Mutations in a minibinder against the ribonuclease VapC49

A phenylalanine on one strand of VapC49, a ribonuclease from Atribacteria, offered an aromatic ring as the landmark of this binding site. Valines, isoleucines and an alanine lay on the surrounding strands, bordered by helices and loops rich in acidic residues. The binder was a helical protein of 81 residues. All structures and changes in binding described here came from a computational model that judged predicted interfaces, and none was measured.

The target sequence, possibly one domain of the protein: MIAYFDTSALIKFYIDEKDSDLVKETVKSSEVVFTSKISYVEMFSVFSRIKRDQAITENDYRRILKSFIVDWESYAVIEITNRILNISSQLFEFYPLRSLDALHLGSALFTQKEVDEDIAFVCFDNRLWKAAKEENFKVIPESLND

The starting binder: SRHARIYARLLRSARRLVEIIRRLRRIPGDPAERAQSPVFELGRRLIAQREHPEGRAFLREEGYSEERRRAAVAELREALA

The predicted pose of the binder on its target:
């Protein structure tokens, strides 16, 4: 399978929390892992917040960050192009998305068209998950419960 | 090692990337823009991995013959050309 991961999904690969086993299995089952270039900055922001909240130690933070930086070289990273910005900006007419969530969905829509294959969309944000399902992506998880 | 994680990920991607790259080449488009796509970039990293001494060692441990390695590199180069 090929799959697109937003930041809500990617974080669960590196931080053990609810649904981390599902995300780890999904990454293992994915022949190609797509994400947006913006995920790099978002992941640093999330890791920094988790450390500030003392949910991980400084040593764990450094180890996790190094792992992410190394793994990044093996992800298929989608650039933020004018075409993707145009696709993303049109999504607000149909969906109540945050700006970066629209960028994730727009990036996935562009990529699915480019590769001419069905892409699984992996996320855990309720609004983005619903929008991806409405765009006819195979969504992971299959149902999203709080 | 950290390089082992990259090589394992890239090994899983190899067959699918060749299929996607070949499909993309059949669709009319700007060759320069296509060459910067994430799947083409990952394809180039696959070649680099299979040519690097550490990547060759990883493939030998996974049971890849030198013949299979060279054939895979040739296939990727042909697809990316």
């Amino acid at each position: 399978m090929i799959a697109y991961f937003d930041t809500s999904a990617l974080i669960k690969f590196y931080i053990d929390e609810k649904d981390s086993d599902l995300v780890k299995e999904t990454v293992k089952s994915s022949e190609v892992v797509f994400t947006s270039k913006i995920s790099y900055v978002e992941m640093f922001s999330v890791f920094s917040r988790i450390k500030r909240d003392q949910a991980i130690t400084e040593n764990d933070y450094r180890r996790i960050l190094k792992s992410f930086i190394v793994d990044w070289e093996s992800y298929a990273v989608i650039e933020i192009t004018n075409r993707i910005l145009n696709i993303s900006s049109q999504l607000f007419e149909f969906y109540p998305l945050r700006s970066l969530d629209a960028l994730h969905l727009g990036s996935a829509l562009f990529t699915q068209k480019e590769v001419d294959e069905d892409i699984a969309f992996v996320c855990f944000d309720n609004r983005l998950w619903k929008a991806a399902k409405e765009e006819n992506f195979k969504v992971i998880p299959e149902s999203l419960n709080d | 090692s950290r390089h082992a994680r990259i090589y394992a990920r890239l090994l899983r991607s190899a067959r699918r990337l060749v299929e996607i790259i070949r499909r993309l080449r059949r669709i009319p488009g700007d060759p320069a823009e296509r060459a910067q796509s994430p799947v083409f970039e990952l394809g180039r990293r696959l070649i680099a991995q299979r040519e690097h001494p550490e990547g060759r060692a990883f493939l030998r441990e996974e049971g890849y013959s030198e013949e299979r390695r060279r054939a895979a590199v040739a296939e990727l180069r042909e697809a990316l050309a």

In the starting model, the binder's first helix ran from the target's Val70 and Asp71, past Val32, to Val115 and Glu117. Its third helix set Pro38 and Val39 against the target's Phe34. Each candidate was made from, and compared with, the best design so far, called the reference.

Introducing Phe40Val into the binder increased its predicted affinity for the target. Neither residue at this position in the third helix kept a steady contact with the target, but the binder's Arg16 and Ile20 both gained contact with the target's Ile2. Removing the bulky ring may have let the helices settle differently, an indirect effect at most. The candidate became the reference.

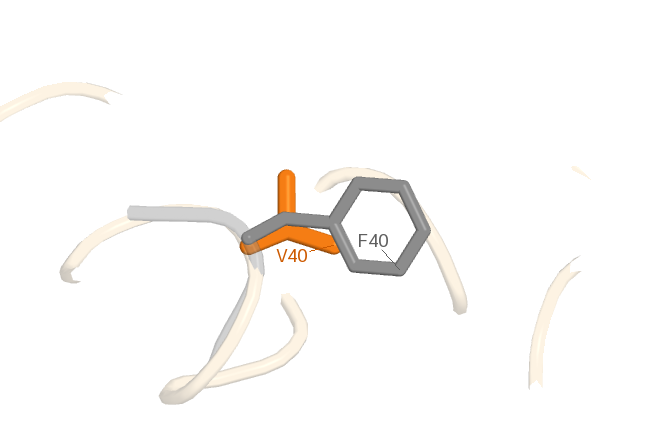
Phe40Val, with no target residue near enough to draw; close-ups show the old side chain in gray, the new one in orange and target residues in blue. Here and below, any dashes link polar atoms that lie close in one sampled model; the text follows the consensus of the predictions, so the two can differ.

In silico, Leu17Ala/Ser37Glu lowered affinity sharply, and the pair was discarded. The binder's Leu17, in the first helix, had grazed the target's Val32, and its loop residue Ser37 had grazed the target's Glu114. The candidate could not be placed reliably on the target. Lost hydrophobic bulk or repulsion between glutamates could each have been responsible.

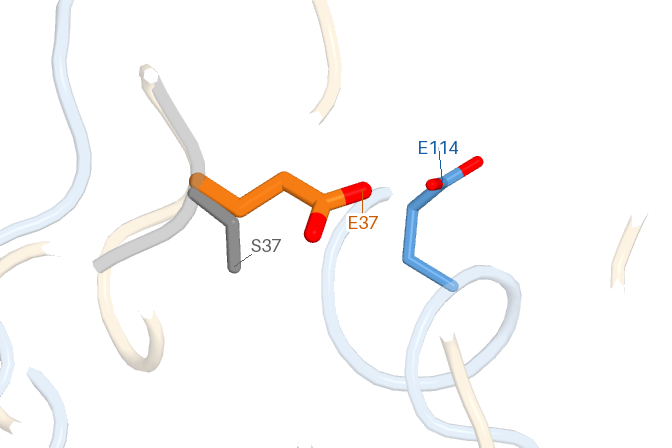
Ser37Glu beside the target's Glu114.

The Arg12Ala variant's affinity was estimated to be far lower than that of the reference. Arg12, in the first helix, had only brushed the target's Lys28 and Glu31, and alanine made no lasting contact. Yet the whole binder shifted. Its Arg45 gained a hydrogen bond to the backbone of the target's Tyr75, while its Arg5, Ile6 and Ser13 lost their holds on Asp71, Val70 and the Glu31 backbone, respectively. The peripheral arginine apparently helped to position the helix, and it was retained.

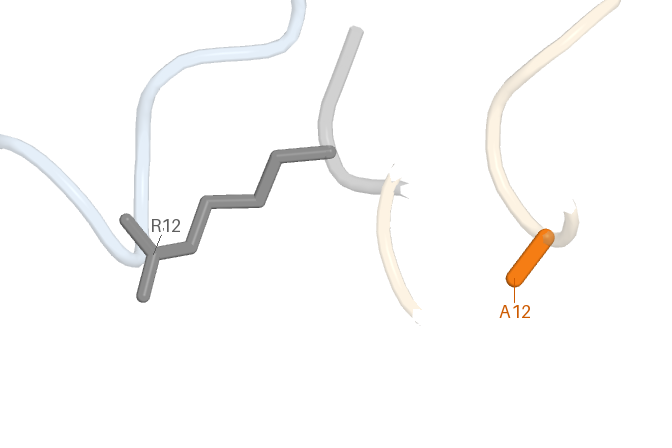
Arg12Ala, with the old binder laid onto the new pose and no target residue near enough to draw.

Introducing Arg16Asp/Ile20Met greatly decreased predicted affinity and left the binding mode uncertain. In the binder's first helix, Arg16 had lain against the target's Ile2, Glu31 and Val32 and formed salt bridges with Glu31 and Glu117, while Ile20 had touched Ile2 and Val115. An aspartate between two glutamates would replace attraction with repulsion, a plausible cause, although the methionine may have contributed. Neither mutation was kept.

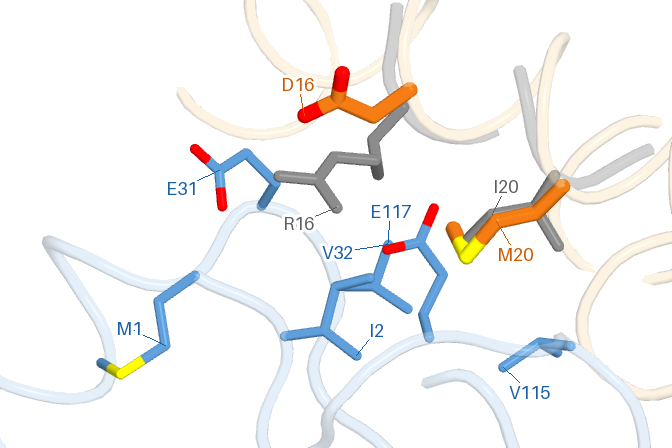
Arg16Asp/Ile20Met among the target's Met1, Ile2, Glu31, Val32, Val115 and Glu117.

Arg9Tyr/Arg23Phe was computed to lower affinity steeply, and no dependable complex emerged. Both arginines of this first-helix pair had hydrogen-bonded to the target's backbone, Arg9 at Val27 and Ser30 and Arg23 at Val115. Arg9 had also touched the target's Ser74, and Arg23 had paired with its Glu117. A guanidinium group can donate hydrogen bonds to several carbonyl oxygens at once, which neither aromatic side chain can do. The reference stood.

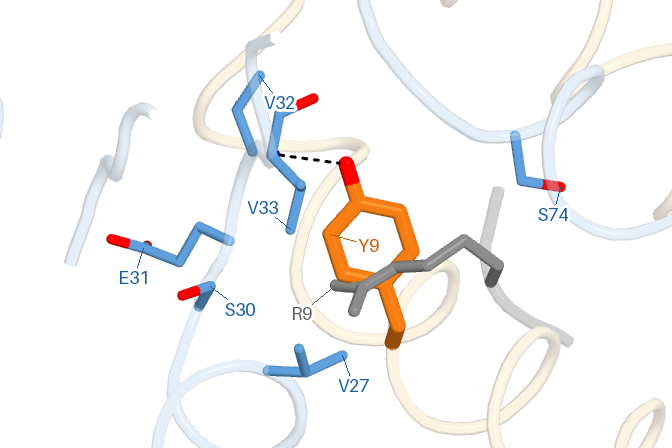
Arg9Tyr near the target's Val27, Ser30, Val33 and Ser74.

The affinity of Ile6Val/Ala57Glu was estimated to be higher than that of the reference, and both mutations were carried forward. Ile6, in the first helix, had touched the target's Val70 and Glu73, whereas the shorter valine met only Val70. Position 57, in the fourth helix, had no steady target contact before or after. The binder's Arg9 gained contact with the target's Val33, and its Ile20 lost contact with Ile2. The first helix may have seated slightly differently, but neither mutation could be credited alone.

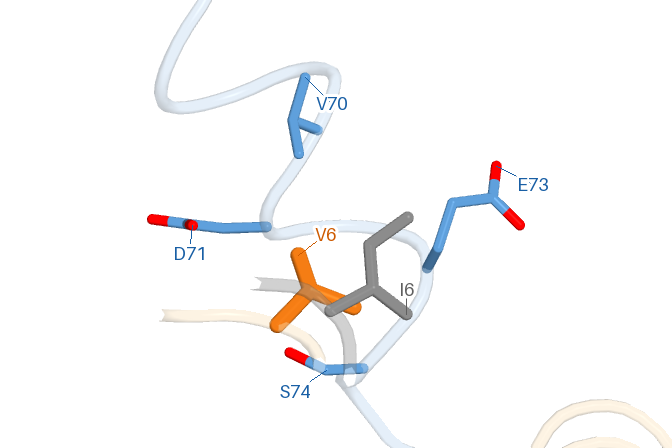
Ile6Val beside the target's Val70, Asp71, Glu73 and Ser74.

Introducing Arg5His/Arg16Trp caused a large fall in predicted affinity, with no trustworthy placement of the binder. Its Arg5, early in the first helix, had hydrogen-bonded to the target's Ser67 and formed a salt bridge with Asp71, and its Arg16 had bridged Glu31 and Glu117. Histidine is shorter and mostly neutral, and tryptophan is bulky and uncharged, so the pair probably gave up charge pairing at both places. It was set aside.

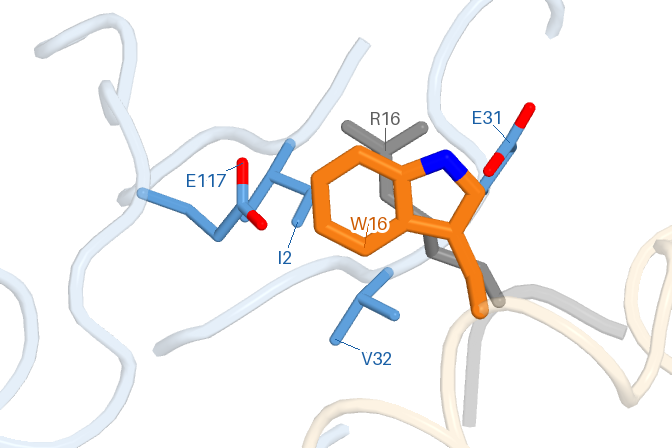
Arg16Trp among the target's Ile2, Glu31, Val32 and Glu117.

In silico, Gln49Met raised affinity, and this candidate became the reference. Neither glutamine nor methionine at this position in the third helix held a steady contact with the target. The contacts did not explain the gain.

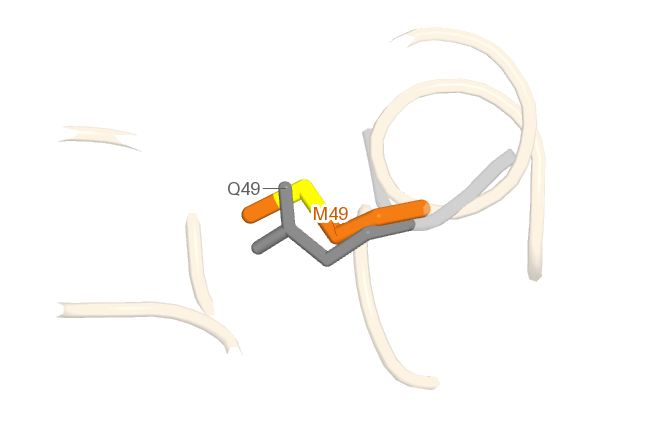
Gln49Met, with no target residue near enough to draw.

The Leu17Gln/Glu33Phe variant's affinity was estimated to be far below that of the reference, and its position on the target was unresolved. The binder's Glu33, in the second helix, had formed a salt bridge with the target's Arg83, which phenylalanine could not do. Leu17 had only skimmed the target's Val32, but a polar replacement may have disturbed the binder's own packing. The two effects could not be separated, and both mutations were dropped.

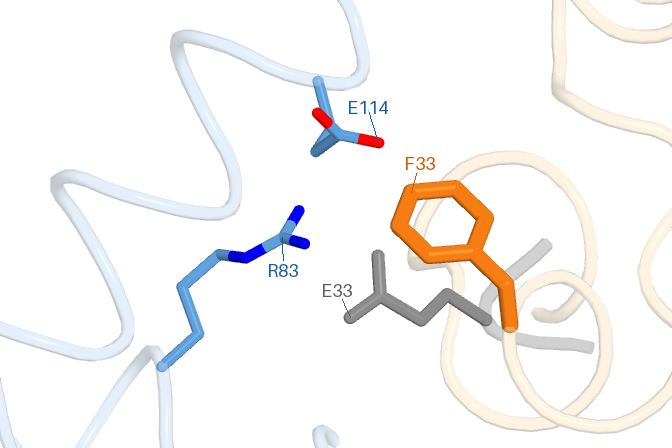
Glu33Phe near the target's Arg83 and Glu114.

Introducing Leu24Phe/Glu33Ser increased predicted affinity, and both mutations were adopted. Late in the first helix, Leu24 had rested against the target's Glu114, whereas phenylalanine lay on Val115, a more natural partner for a nonpolar ring. The binder's Ser33 hydrogen-bonded to Glu114 in place of the salt bridge to Arg83. Elsewhere, the binder's Arg45 gained a salt bridge to the target's Glu73, its Glu19 no longer lay close to the like-charged Glu117, and its Arg12 lost contact with Glu31.

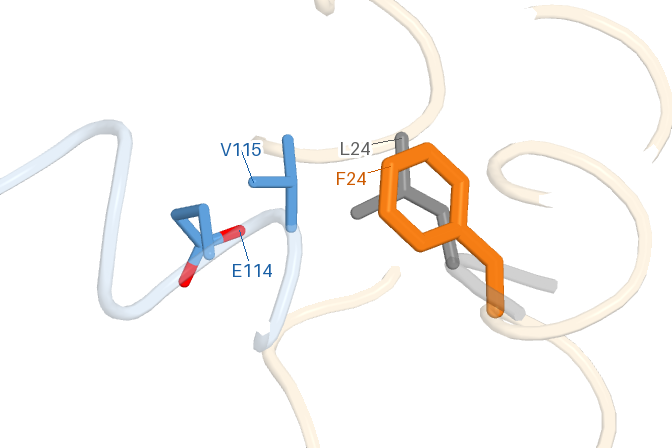
Leu24Phe beside the target's Glu114 and Val115.

Arg5Met was computed to lower affinity and was not kept. The binder's methionine made no steady contact where arginine had engaged the target's Ser67 and Asp71. The binder's Arg2 stepped in, touching Ser67 and Val70 and pairing with Asp71, while its Arg9 lost contact with Tyr75. Since methionine preserves much of arginine's length, the result suggested that the charged tip mattered and that a neighbor could not fully substitute for it.

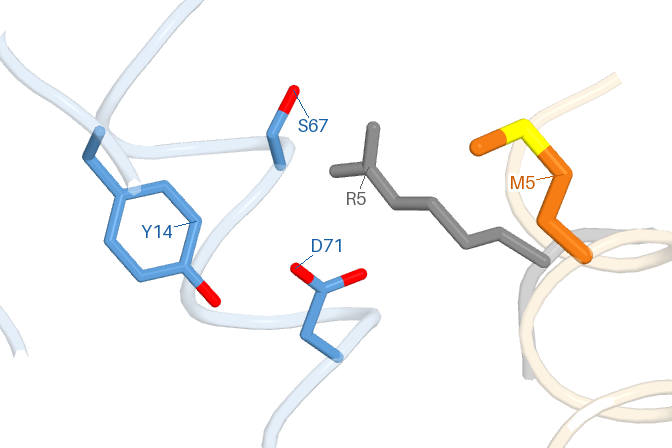
Arg5Met near the target's Tyr14, Ser67 and Asp71.

The affinity of Arg5Ser/Leu10Glu was estimated to be much lower than that of the reference, which stayed in place. No credible arrangement of the complex was found. Serine could not reproduce the salt bridge from the binder's Arg5 to the target's Asp71. Leu10, also in the first helix, had lain against the target's Ser74, and glutamate there would bring negative charge toward an already acidic helix, perhaps compounding the loss.

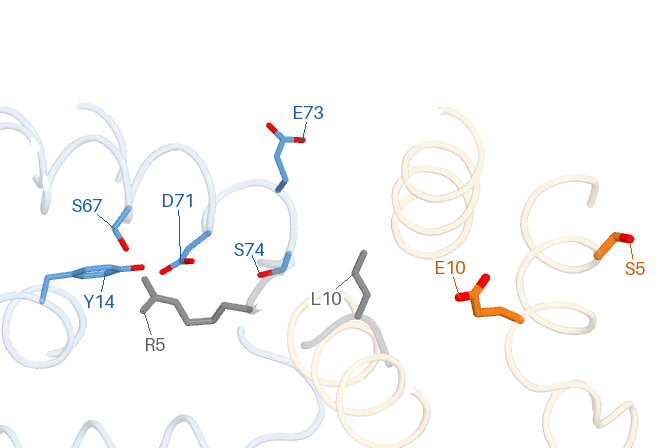
Arg5Ser/Leu10Glu laid onto the earlier design's pose, with the target's Tyr14, Ser67, Asp71, Glu73 and Ser74.

Introducing Ser33Glu left predicted affinity essentially unchanged, and serine was retained. This reversion traded the hydrogen bond to the target's Glu114 for the original salt bridge to Arg83, so either polar arrangement seemed to serve. It also pointed to Leu24Phe as the likelier source of the earlier gain. However, the binder's Phe24 lost its contact with the target's Val115 here at no evident cost, so that contact alone was not a sufficient explanation.

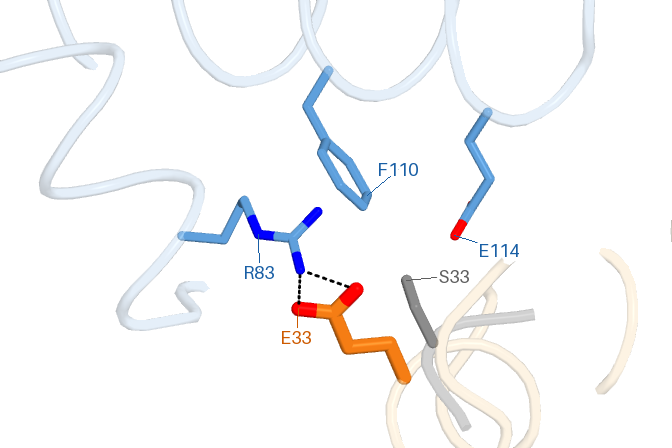
Ser33Glu near the target's Arg83, Phe110 and Glu114.

In silico, Arg9Pro/Pro38Met reduced affinity severely, leaving no well-defined complex, and was rejected. Besides its backbone hydrogen bonds, the binder's Arg9 had lain along the target's Val33, Ser74 and Tyr75. Pro38, in the third helix, had nestled against the target's Phe34, Ala76, Val77 and Ile78. Proline within the first helix would be expected to distort it, and a flexible methionine might fit poorly where a compact ring had sat.

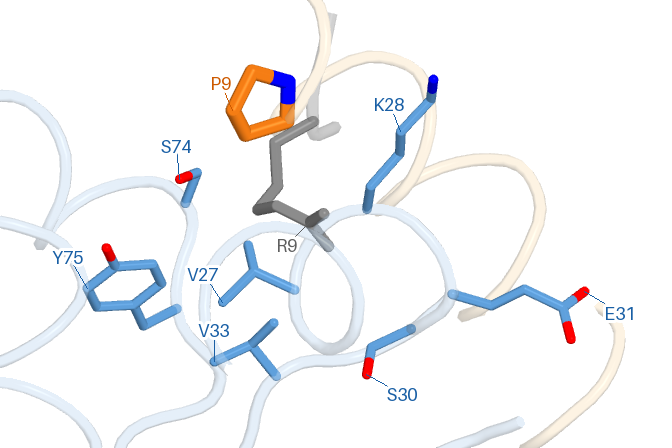
Arg9Pro laid onto the earlier design's pose, with the target's Val27, Ser30, Val33, Ser74 and Tyr75.

The Leu42Phe variant's affinity was estimated to be far lower than that of the reference, and the model could not settle on how it bound. Leu42, in the third helix, had fitted against the target's Ser74, Tyr75 and Ala76. Both side chains are hydrophobic, so shape was the likely difficulty, with too little room for a rigid ring. Leucine stayed.

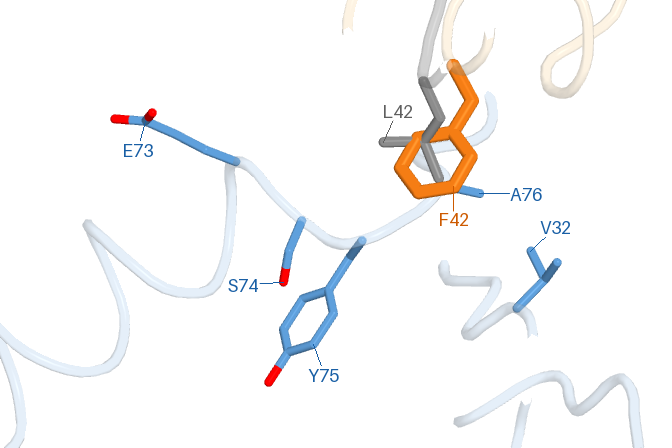
Leu42Phe near the target's Val32, Glu73, Ser74, Tyr75 and Ala76.

Introducing Arg12Trp greatly decreased predicted affinity, and the mutation was discarded. The binder's Arg12 had made only glancing contact with the target's Lys28, Ser30 and Glu31, yet the variant had no reliable docked position. Since small and large neutral replacements had both fared badly, positive charge near Glu31 may have mattered more than these sparse contacts implied.

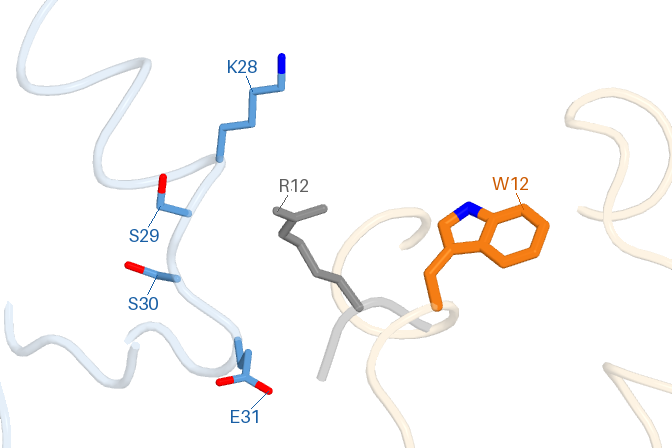
Arg12Trp near the target's Lys28, Ser29, Ser30 and Glu31.

Arg23Leu/Leu42Val was computed to lower affinity greatly, with the binding geometry again in doubt, and was not adopted. Leucine could supply neither the hydrogen bond from the binder's Arg23 to the target's Val115 backbone nor its salt bridge to Glu117. Valine, shorter and branched nearer the backbone, may have fitted the target's Ser74 to Ala76 less well than Leu42 had. Either change could have caused the decline.

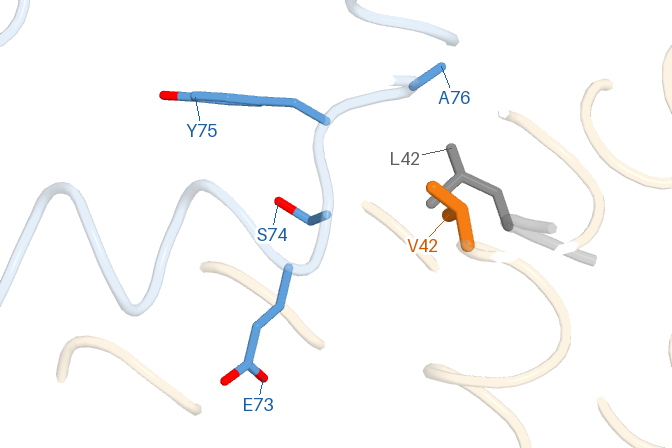
Leu42Val beside the target's Glu73, Ser74, Tyr75 and Ala76.

The best design carried Ile6Val/Leu24Phe/Glu33Ser/Phe40Val/Gln49Met/Ala57Glu. Its interface was modelled with confidence, and its predicted binding was far better than that of the starting binder.

The final binder: SRHARVYARLLRSARRLVEIIRRFRRIPGDPASRAQSPVVELGRRLIAMREHPEGREFLREEGYSEERRRAAVAELREALA

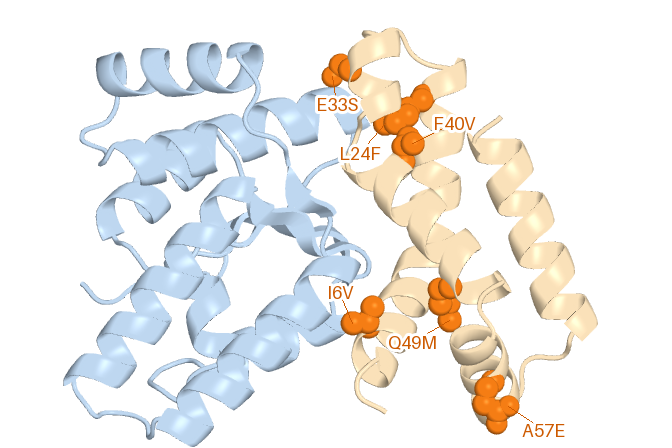
The final complex, with the target in pale blue, the binder in pale orange and the side chains that differ from the start as orange spheres.

The predictions favored a binder that lined its first helix with arginines: Arg5 for the target's Ser67 and Asp71, Arg9 for the backbone at Val27 and Ser30, Arg12 near Glu31, Arg16 for Glu31 and Glu117, and Arg23 for Glu117 and the Val115 backbone. Only positions 5 and 12 were tested singly, but every candidate that replaced one of these arginines fared worse. The binder's Arg34 and Arg45 added salt bridges to the target's Glu114 and Glu73, and its Asp30 paired with Arg83.

Among these charges, the models favored closely fitted nonpolar side chains: the binder's Val6 on the target's Val70, Leu10 on Ser74, Ile20 and Phe24 on Val115, Pro38 and Val39 on Phe34, and Leu42 against Ser74 to Ala76. Binder position 33 accepted serine or glutamate, and changes away from the contact surface, at 40 and 49, also helped. The predictions weighed against neutralizing the arginines, placing an aromatic ring at 42 and, less certainly, putting acidic residues opposite the target's carboxylates or proline within the first helix.